# Mutating a nanobody against a helix-turn-helix protein

The surface this nanobody covers is largely helical, mixing polar and charged side chains with exposed leucines, and extends onto neighbouring loops, including a stretch near the C-terminus. It belongs to a helix-turn-helix type 11 domain-containing protein from Flavobacteriaceae, and the sequence may be just one domain of that protein.

Target: MVLRKYINRIEQLDQLIRLESTGNPEECAKKLNISKRSLYSLIDELKKDFKCPIIYSRHKRSYIYTKEGTISGFHFKSKYKIKSK

Starting nanobody: QVQLQESGGGLVQAGGSLRLSCAVSGSTSGISSIDWYRQAPGKQRELVASLFSDGFTAYADSVKGRFTITRDNAKNTVYLQMNSLKPEDTAVYYCHARTRRPGIPLSYDDYWGQGTQVTVSS

Computed backbone of the complex, before any changes:
């Protein structure tokens, strides 16, 4: 359940950012029921590993996306051969 | 395969209230969120409210405090309670399901209802 918990947080954060309604970092962390440290780590991972164009806007009091887009998933790719059972 | 059917739209005077319904059927186990979008004439469709399967809710600032998204699990129905309506809320409201693709984390299919018209007269 550890991976699912992080995925759920990413999904919720993504939607809050699209709505431009995260609040400041402390408010955002409270909405997601995580620590502010965990929020910063999550934001950094989204920006670094997923190339999400996230900035914090003081005017909107929210994290926002600066470009339209969607997060791509990942999956196991089979090699060239079909394995027998 | 999620099917969505909206109802409850109509004409209401400014300051009034409406409750939209979205009946959800089909393969619902993969739903990440049920969302309401709206589209006013000549404008792009905008996200208004989201309800996640764990009960988390989020709202656009323009509707916060006036709109409430809720769910009745027994009826497989999601509601958008719209209070203190303004002429600016006039739009076609769409129910949307964001559905996880099996085996592909953070990848989604989108399912849309047909839309229901809300008109707020001044």
């Amino acid at each position: 359940m550890v991976l699912r918990k992080y995925i759920n947080r990413i999904e919720q954060l993504d939607q809050l950012i699209r709505l431009e309604s995260t609040g400041n970092p402390e408010e955002c962390a409270k909405k997601l029921n995580i620590s502010k440290r965990s929020l910063y780590s999550l934001i950094d991972e989204l920006k670094k590993d997923f190339k999400c164009p996230i900035i914090y806007s003081r005017h909107k009091r929210s994290y926002i996306y600066t470009k339209e887009g969607t997060i791509s998933g990942f999956h196991f790719k089979s090699k060239y051969k079909i394995k027998s059972k | 395969q999620v099917q969505l059917q909206e109802s409850g739209g109509g004409l209401v005077q400014a300051g009034g209230s409406l409750r939209l319904s979205c009946a959800v059927s089909g393969s619902t186990s993969g739903i990440s969120s049920i969302d309401w979008y709206r589209q006013a004439p000549g404008k792009q469709r905008e996200l208004v409210a989201s309800l996640f399967s764990d009960g988390f809710t989020a709202y656009a600032d323009s509707v916060k405090g006036r709109f409430t998204i809720t769910r009745d699990n027994a009826k497989n129905t999601v509601y958008l309670q719209m209070n203190s309506l303004k002429p600016e809320d006039t739009a076609v409201y769409y129910c949307h399901a964001r559905t996880r693709r099996p085996g592909i984390p953070l990848s989604y299919d989108d399912y849309w209802g047909q839309g229901t018209q809300v008109t707020v007269s001044s």

All structures and binding effects here are inferred by computation, not observed in experiments. Numbering runs sequentially along each chain rather than following an antibody scheme. Each step mutates the baseline, the best design so far, within the nanobody's binding loops, CDR1 to CDR3.

## 1. A58G

A58G in CDR2 leaves computed binding about level. The alanine rests against target L16, whereas glycine only grazes target L16 and L19. The methyl group appears to contribute little, and the starting design remains the baseline.

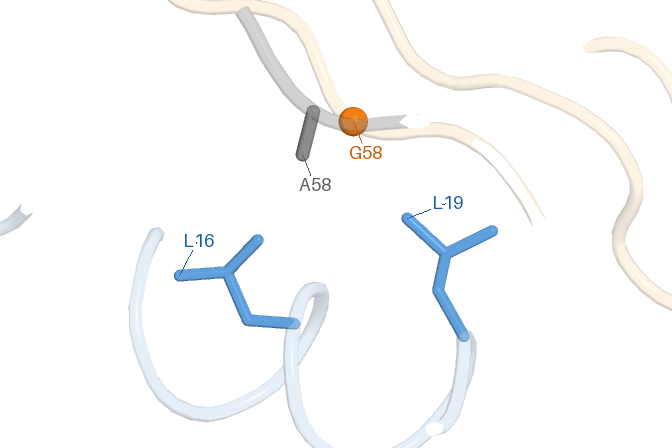
A58G beside target L16 and L19, with the old side chain in gray, the new in orange and target residues in blue. Only one of the repeated predictions is pictured each time, with dashes for its possible hydrogen bonds; the description keeps to bonds found in a majority of the models.

## 2. D35E and A58G

Pairing D35E in CDR1 with A58G also ties with the baseline by the score. Glutamate keeps the aspartate's hydrogen bond to target Q15 despite its extra length, and glycine again loosens the contact with target L16. Either acid seems acceptable, but neither mutation is kept.

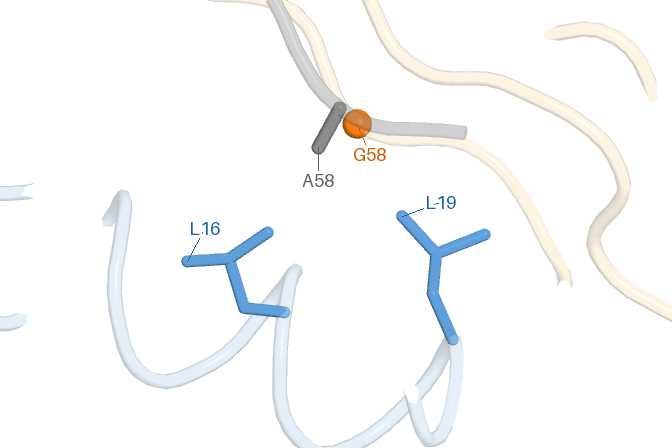
A58G near target L16 and L19.

## 3. F56S and R100D

F56S in CDR2 with R100D in CDR3 gives a far poorer predicted binder and is discarded. In the baseline, F56 lies against target Q12, L16, K31 and L32, while R100 hydrogen-bonds to target N8 and forms a salt bridge with target E11. The variant cannot be placed reliably. Losing the ring or bringing an acid near target E11 could each be responsible.

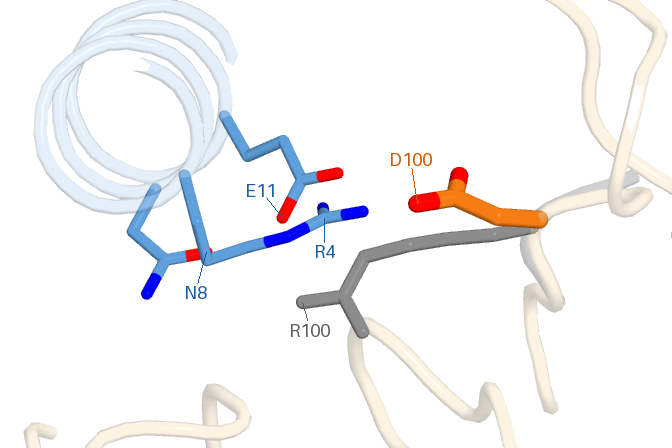
R100D with target R4, N8 and E11, the variant laid onto the earlier design's pose.

## 4. Y108N

With Y108N in CDR3, computed binding goes up, and the variant becomes the baseline. Asparagine retains a hydrogen bond to target E11 while giving up the tyrosine's packing there. Binder R98 now leans on E11 and binder S107 bonds to the backbone of target G73, although binder P105 leaves target F74. The smaller residue may let the loop settle more comfortably.

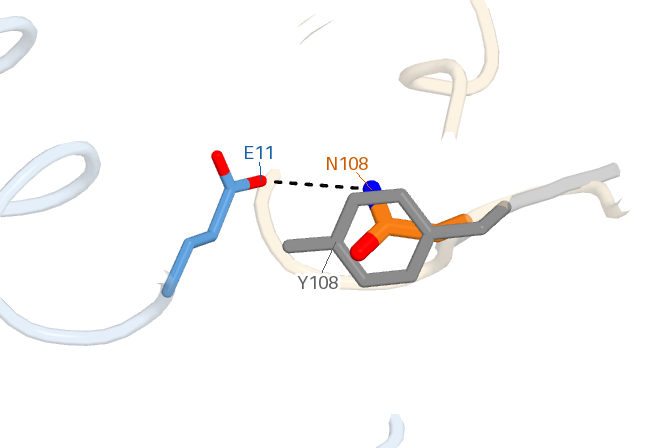
Y108N next to target E11.

## 5. S33Y and I104F

S33Y in CDR1 plus I104F in CDR3 is superior by the score, and both are carried forward. Tyrosine lies against target Q15, which serine scarcely reaches. Phenylalanine contacts target H75, where isoleucine touches both G73 and H75. Binder S107 gains a backbone hydrogen bond to target E11, while binder R98 loses its salt bridge with target D14. Either ring could help by offering a broad packing face.

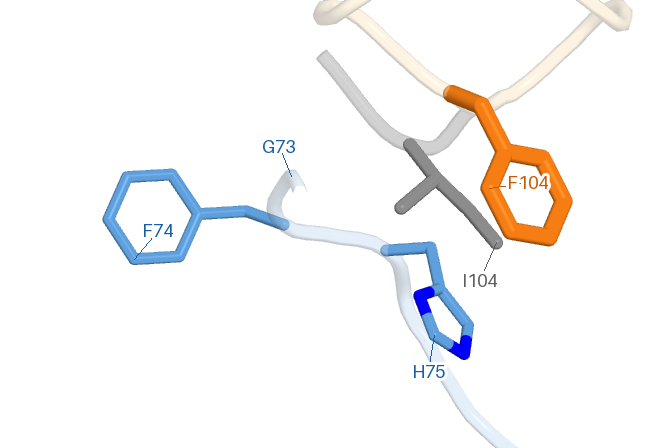
I104F alongside target G73, F74 and H75.

## 6. S32N and F52K

Computed binding goes down sharply with S32N in CDR1 and F52K in CDR2, so the baseline stands. Asparagine adds a hydrogen bond to target E11. Lysine pairs with that same acid and bonds to target N8, but lacks the phenylalanine's contact with target Q15, and binder D35 loses its bond to Q15 too. The added polar contacts apparently cannot offset a disturbed fit around this glutamine.

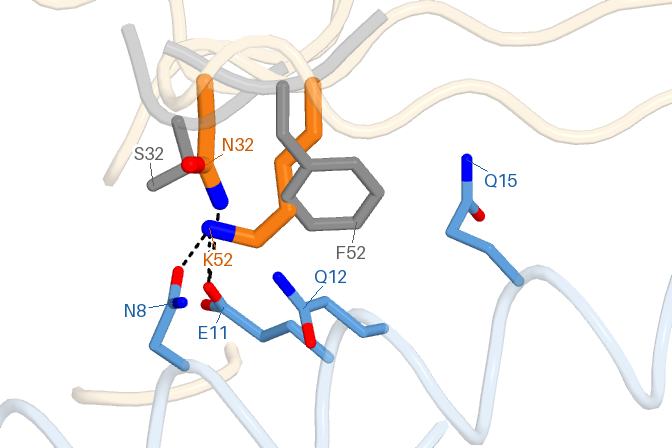
F52K and S32N with target N8, E11, Q12 and Q15.

## 7. L106V

L106V in CDR3 makes no clear difference to predicted binding and is not adopted. Leucine sits against target E11 and G73, valine against target I7 and G73. A smaller hydrophobic residue seems able to trade one neighbour for another at little cost.

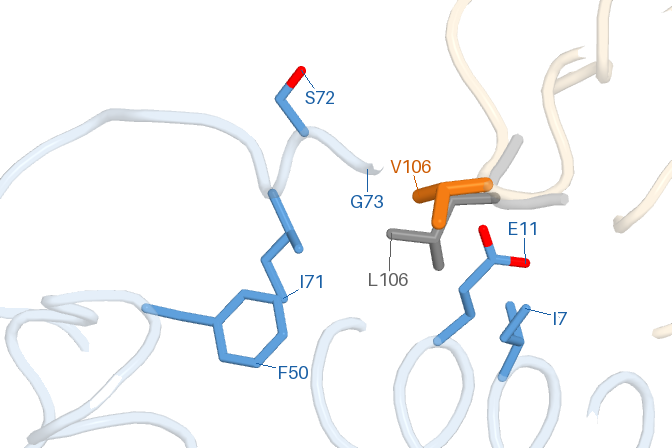
L106V among target I7, E11, F50, I71, S72 and G73.

## 8. A58G and N108D

A58G together with N108D yields a better predicted binder, the new baseline. Glycine again gives up close contact with target L16, and position 108 now has no stable target partner as either asparagine or aspartate. Elsewhere, binder framework residue L47 meets target R18, and binder R100 and P105 engage target R4, through packing and a backbone hydrogen bond respectively.

The earlier tie for A58G hints at a role for the aspartate, but that tie comes from a different background. The mutated residues' own contacts do not explain the gain.

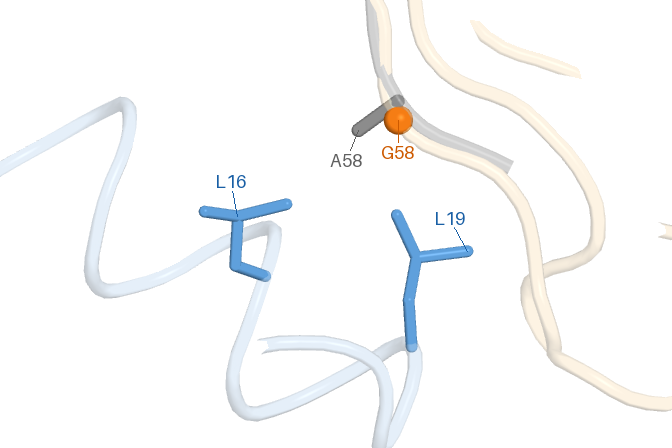
A58G shown with target L16 and L19.

## 9. Y33N and L106H

The variant carrying Y33N and L106H is far inferior by the score and is dropped. Asparagine loses the tyrosine's hydrogen bond and packing with target Q15. Histidine finds no lasting partner, whereas leucine touches target E11, I71, S72 and G73. The nanobody shifts, and its F104 leaves target H75. Two patches weaken at once, so the cost cannot be divided between them.

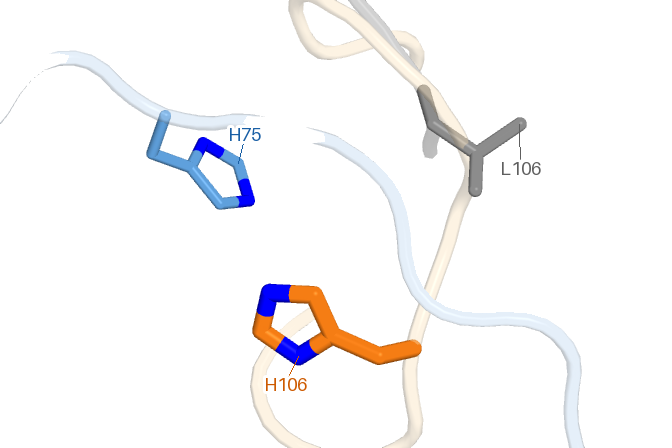
L106H and target H75, the old binder laid onto the new pose.

## 10. R100Y and S107D

R100Y and S107D, both in CDR3, send computed binding down steeply, and neither is kept. Tyrosine removes a positive charge close to target R4, but also most of the contact with it. Serine's hydrogen bonds to target E11 vanish, leaving aspartate skimming target S72, G73 and H75. Repulsion between the new acid and target E11 is a plausible contributor.

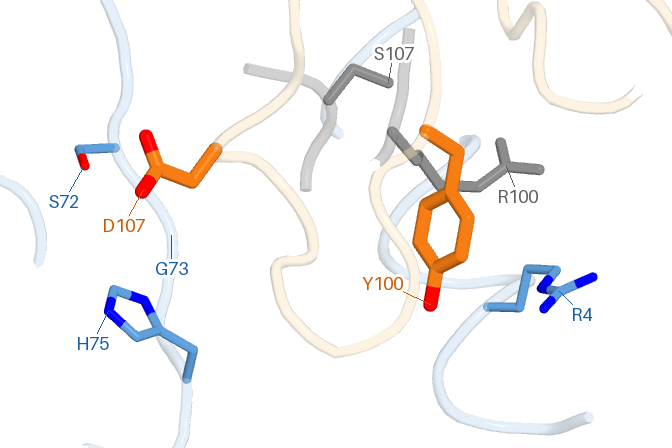
S107D and R100Y with target R4, S72, G73 and H75, the old binder laid onto the new pose.

## 11. F104G

F104G is a poorer predicted binder, so phenylalanine stays. The ring's contact with target H75 disappears, and glycine merely brushes target F74. Binder L106 also slips from target I71 and S72, suggesting that a side chain at 104 helps hold this part of CDR3 against the target loop.

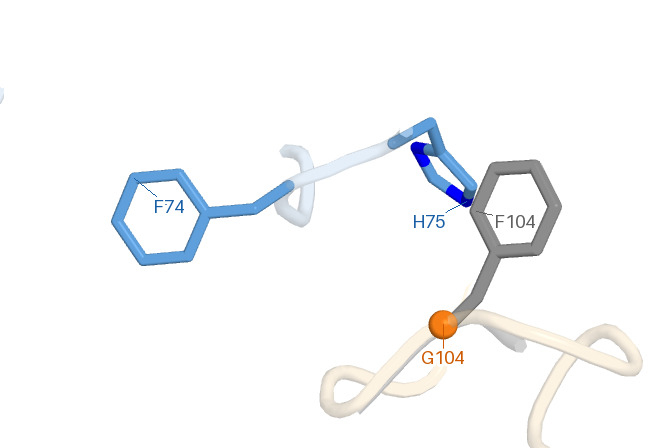
F104G beside target F74 and H75.

## 12. Y59I

Computed binding holds steady with Y59I in CDR2, and the baseline is unchanged. Both residues hydrogen-bond to target S21 through their backbone, which probably explains why the side chain can be swapped.

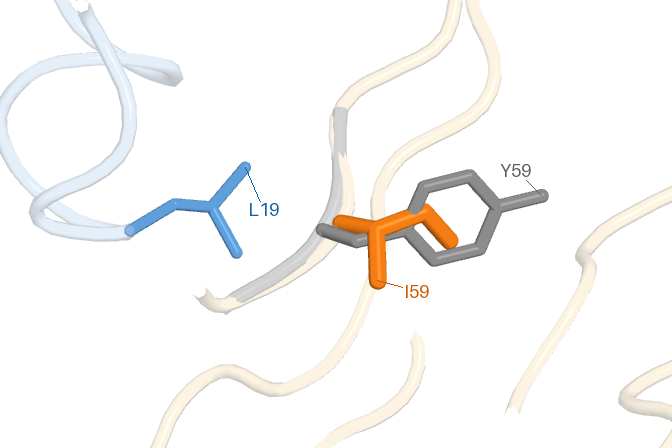
Y59I near target L19.

## 13. F52D and G58Y

F52D with G58Y is much inferior by the score and is set aside. No dependable binding arrangement emerges. Aspartate would replace a ring lying over target E11, Q12 and Q15 with a charge that repels E11. Tyrosine might crowd target L16 and L19, which glycine hardly reaches. Either could be disruptive.

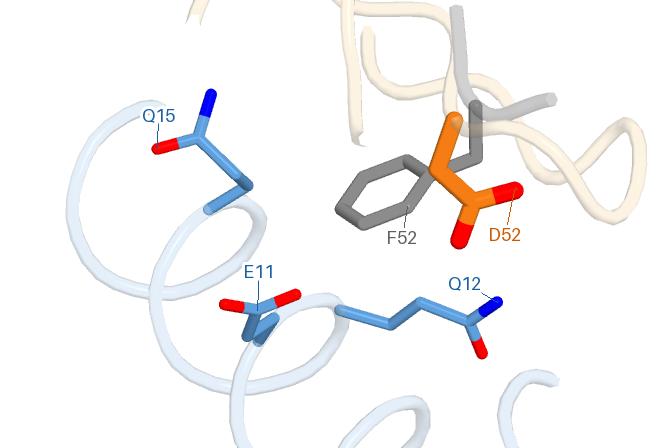
F52D with target E11, Q12 and Q15.

## 14. D54L

D54L in CDR2 produces a far poorer predicted binder and is rejected. Aspartate hydrogen-bonds to target Q12, which a leucine side chain cannot do, and the variant's position on the target becomes uncertain. This single mutation marks position 54 as sensitive, perhaps for that bond, or because aspartate helps shape the CDR2 turn.

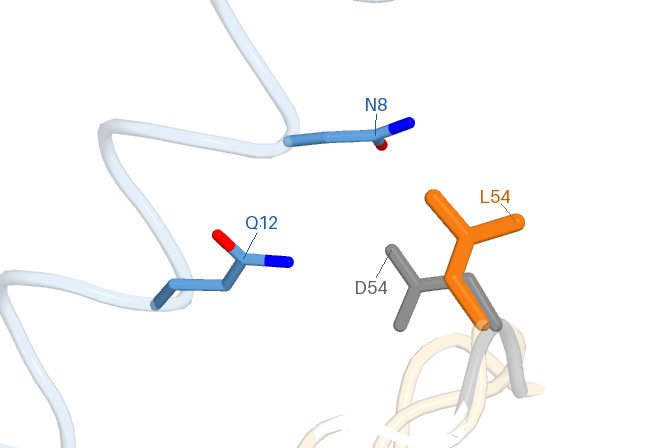
D54L near target N8 and Q12.

## 15. F52L and G103Q

Combining F52L with G103Q in CDR3 lowers computed binding greatly, and the baseline holds. Leucine still reaches target E11, Q12 and Q15, while glutamine loses the glycine's faint contact with target H75. The nanobody moves, separating its F104 from target H75 and its P105 from target R4. The fit may depend on a flat ring at 52, glycine's backbone freedom at 103, or both.

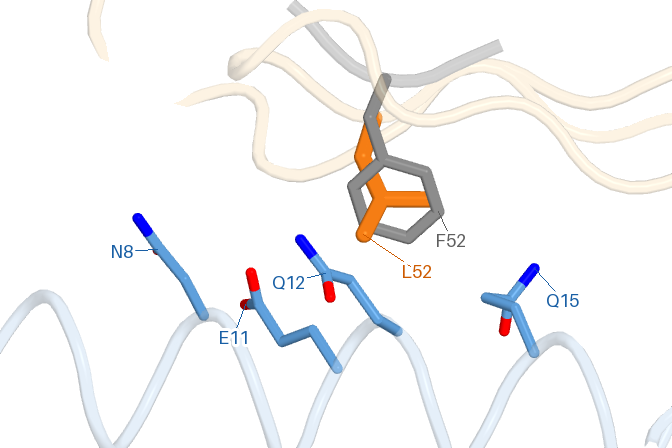
F52L against target N8, E11, Q12 and Q15.

## 16. F56S and P105R

F56S with P105R in CDR3 is far inferior by the score and is not retained. The complex is too uncertain for new contacts to be read. Serine is presumably too small and polar to cover target Q12, L16, K31 and L32 as phenylalanine does, while replacing proline may disturb its backbone bond to target R4.

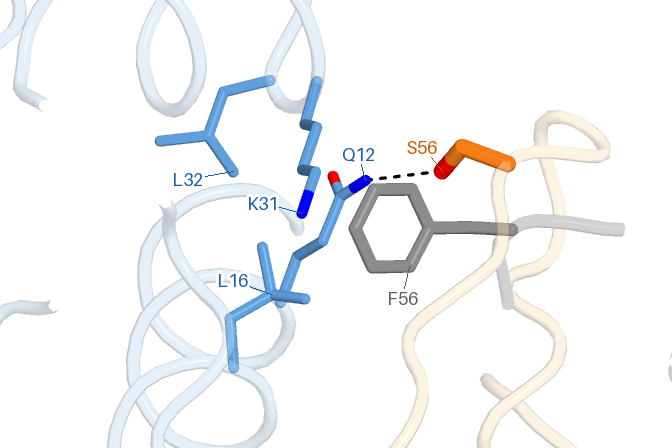
F56S with target Q12, L16, K31 and L32.

## 17. F104H

F104H is about as good a predicted binder as the baseline, which keeps its phenylalanine. Histidine preserves the contact with target H75. Set against the loss with glycine, this suggests that the site rewards a side chain able to pack there and tolerates a polar ring.

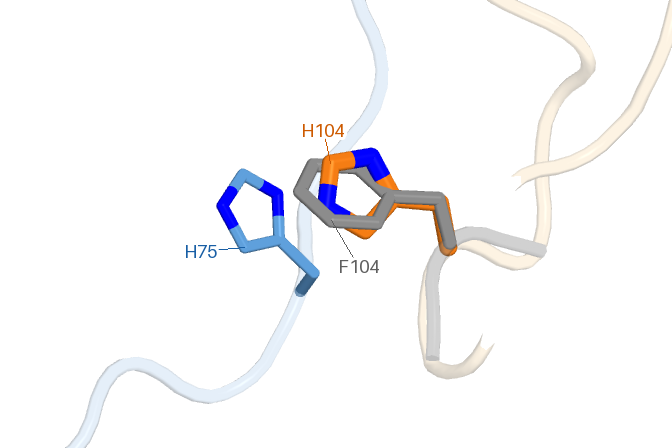
F104H next to target H75.

## 18. F52R and Y59N

Computed binding goes down a long way with F52R and Y59N, and both are discarded. The variant has no trustworthy placement. Asparagine could in principle keep the backbone bond to target S21, as isoleucine does, so suspicion leans toward the loss of the ring over target E11, Q12 and Q15. This pairing cannot establish that.

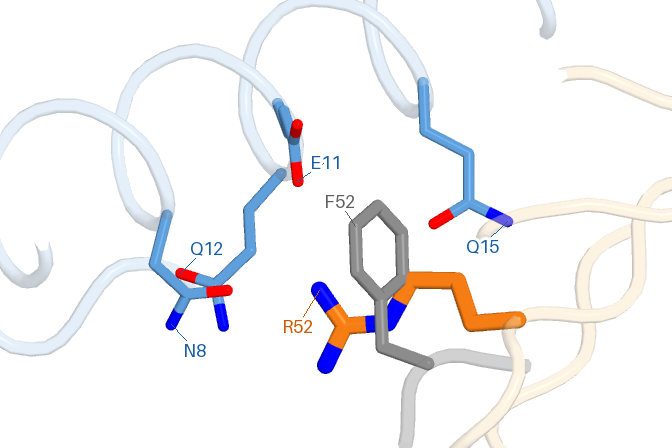
F52R among target N8, E11, Q12 and Q15.

## 19. P105R

P105R alone is a much poorer predicted binder, so proline stays. The backbone bond to target R4 is lost, and arginine only skims target H75. Binder F104 also lets go of H75, and binder Y33 loses its bond to target Q15. Proline's rigidity may organise CDR3, or target R4 may repel the added charge. Since this mutation is so costly by itself, step 16 cannot be pinned on F56S.

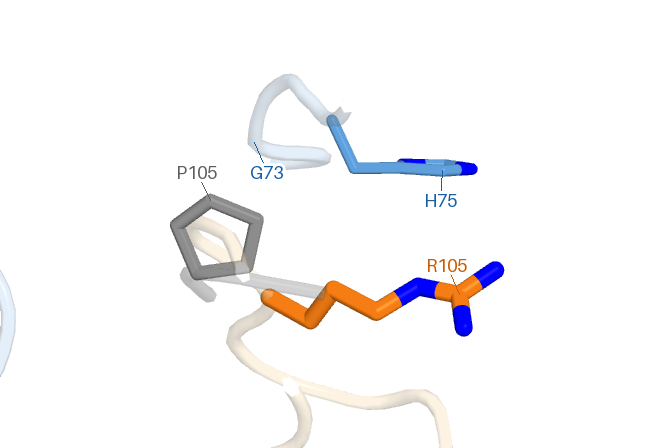
P105R with target G73 and H75, the old binder laid onto the new pose.

## The best design

The design from step 8 is the overall best, differing from the start by S33Y, A58G, I104F and Y108D. It is a far better predicted binder than the starting nanobody, and its interface is modelled with moderate confidence.

Final nanobody: QVQLQESGGGLVQAGGSLRLSCAVSGSTSGISYIDWYRQAPGKQRELVASLFSDGFTGYADSVKGRFTITRDNAKNTVYLQMNSLKPEDTAVYYCHARTRRPGFPLSDDDYWGQGTQVTVSS

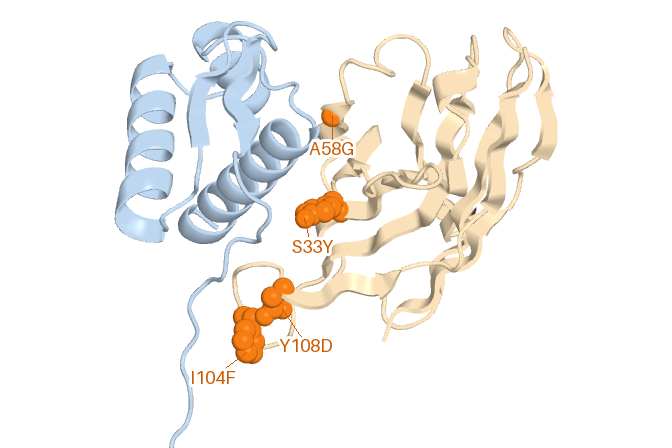
The final complex, with the target in pale blue, the binder in pale orange and side chains that differ from the start as orange spheres.

## What this target wants from a binder

On the helical face, the predictions favor aromatic packing flanked by hydrogen bonds. Binder Y33, D35 and S50 all bond to target Q15, with glutamate tolerated at 35, and binder D54 bonds to target Q12. Binder F52 covers target E11, Q12 and Q15, binder F56 reaches the patch around target L16 and L32, and binder L47 rests on target R18 and L19. Both phenylalanines look worth keeping: every variant lacking one fares far worse, though each also carries a second mutation.

In CDR3, the predictions favor phenylalanine or histidine at 104 against target H75, proline at 105 near target R4, and leucine or valine at 106 beside target G73. Serine at 107 supplies hydrogen bonds to target E11, and a small polar residue is preferred to tyrosine at 108. In CDR2 there is some latitude, with alanine or glycine accepted at 58 and tyrosine or isoleucine at 59.

The clearest things to avoid in the binder are leucine at 54, arginine at 105 and, less severely, glycine at 104. Paired mutations also argue against charged residues at 52 and new acids near target E11. Extra polar contacts are not expected to help if they come at the cost of the fit around target Q15.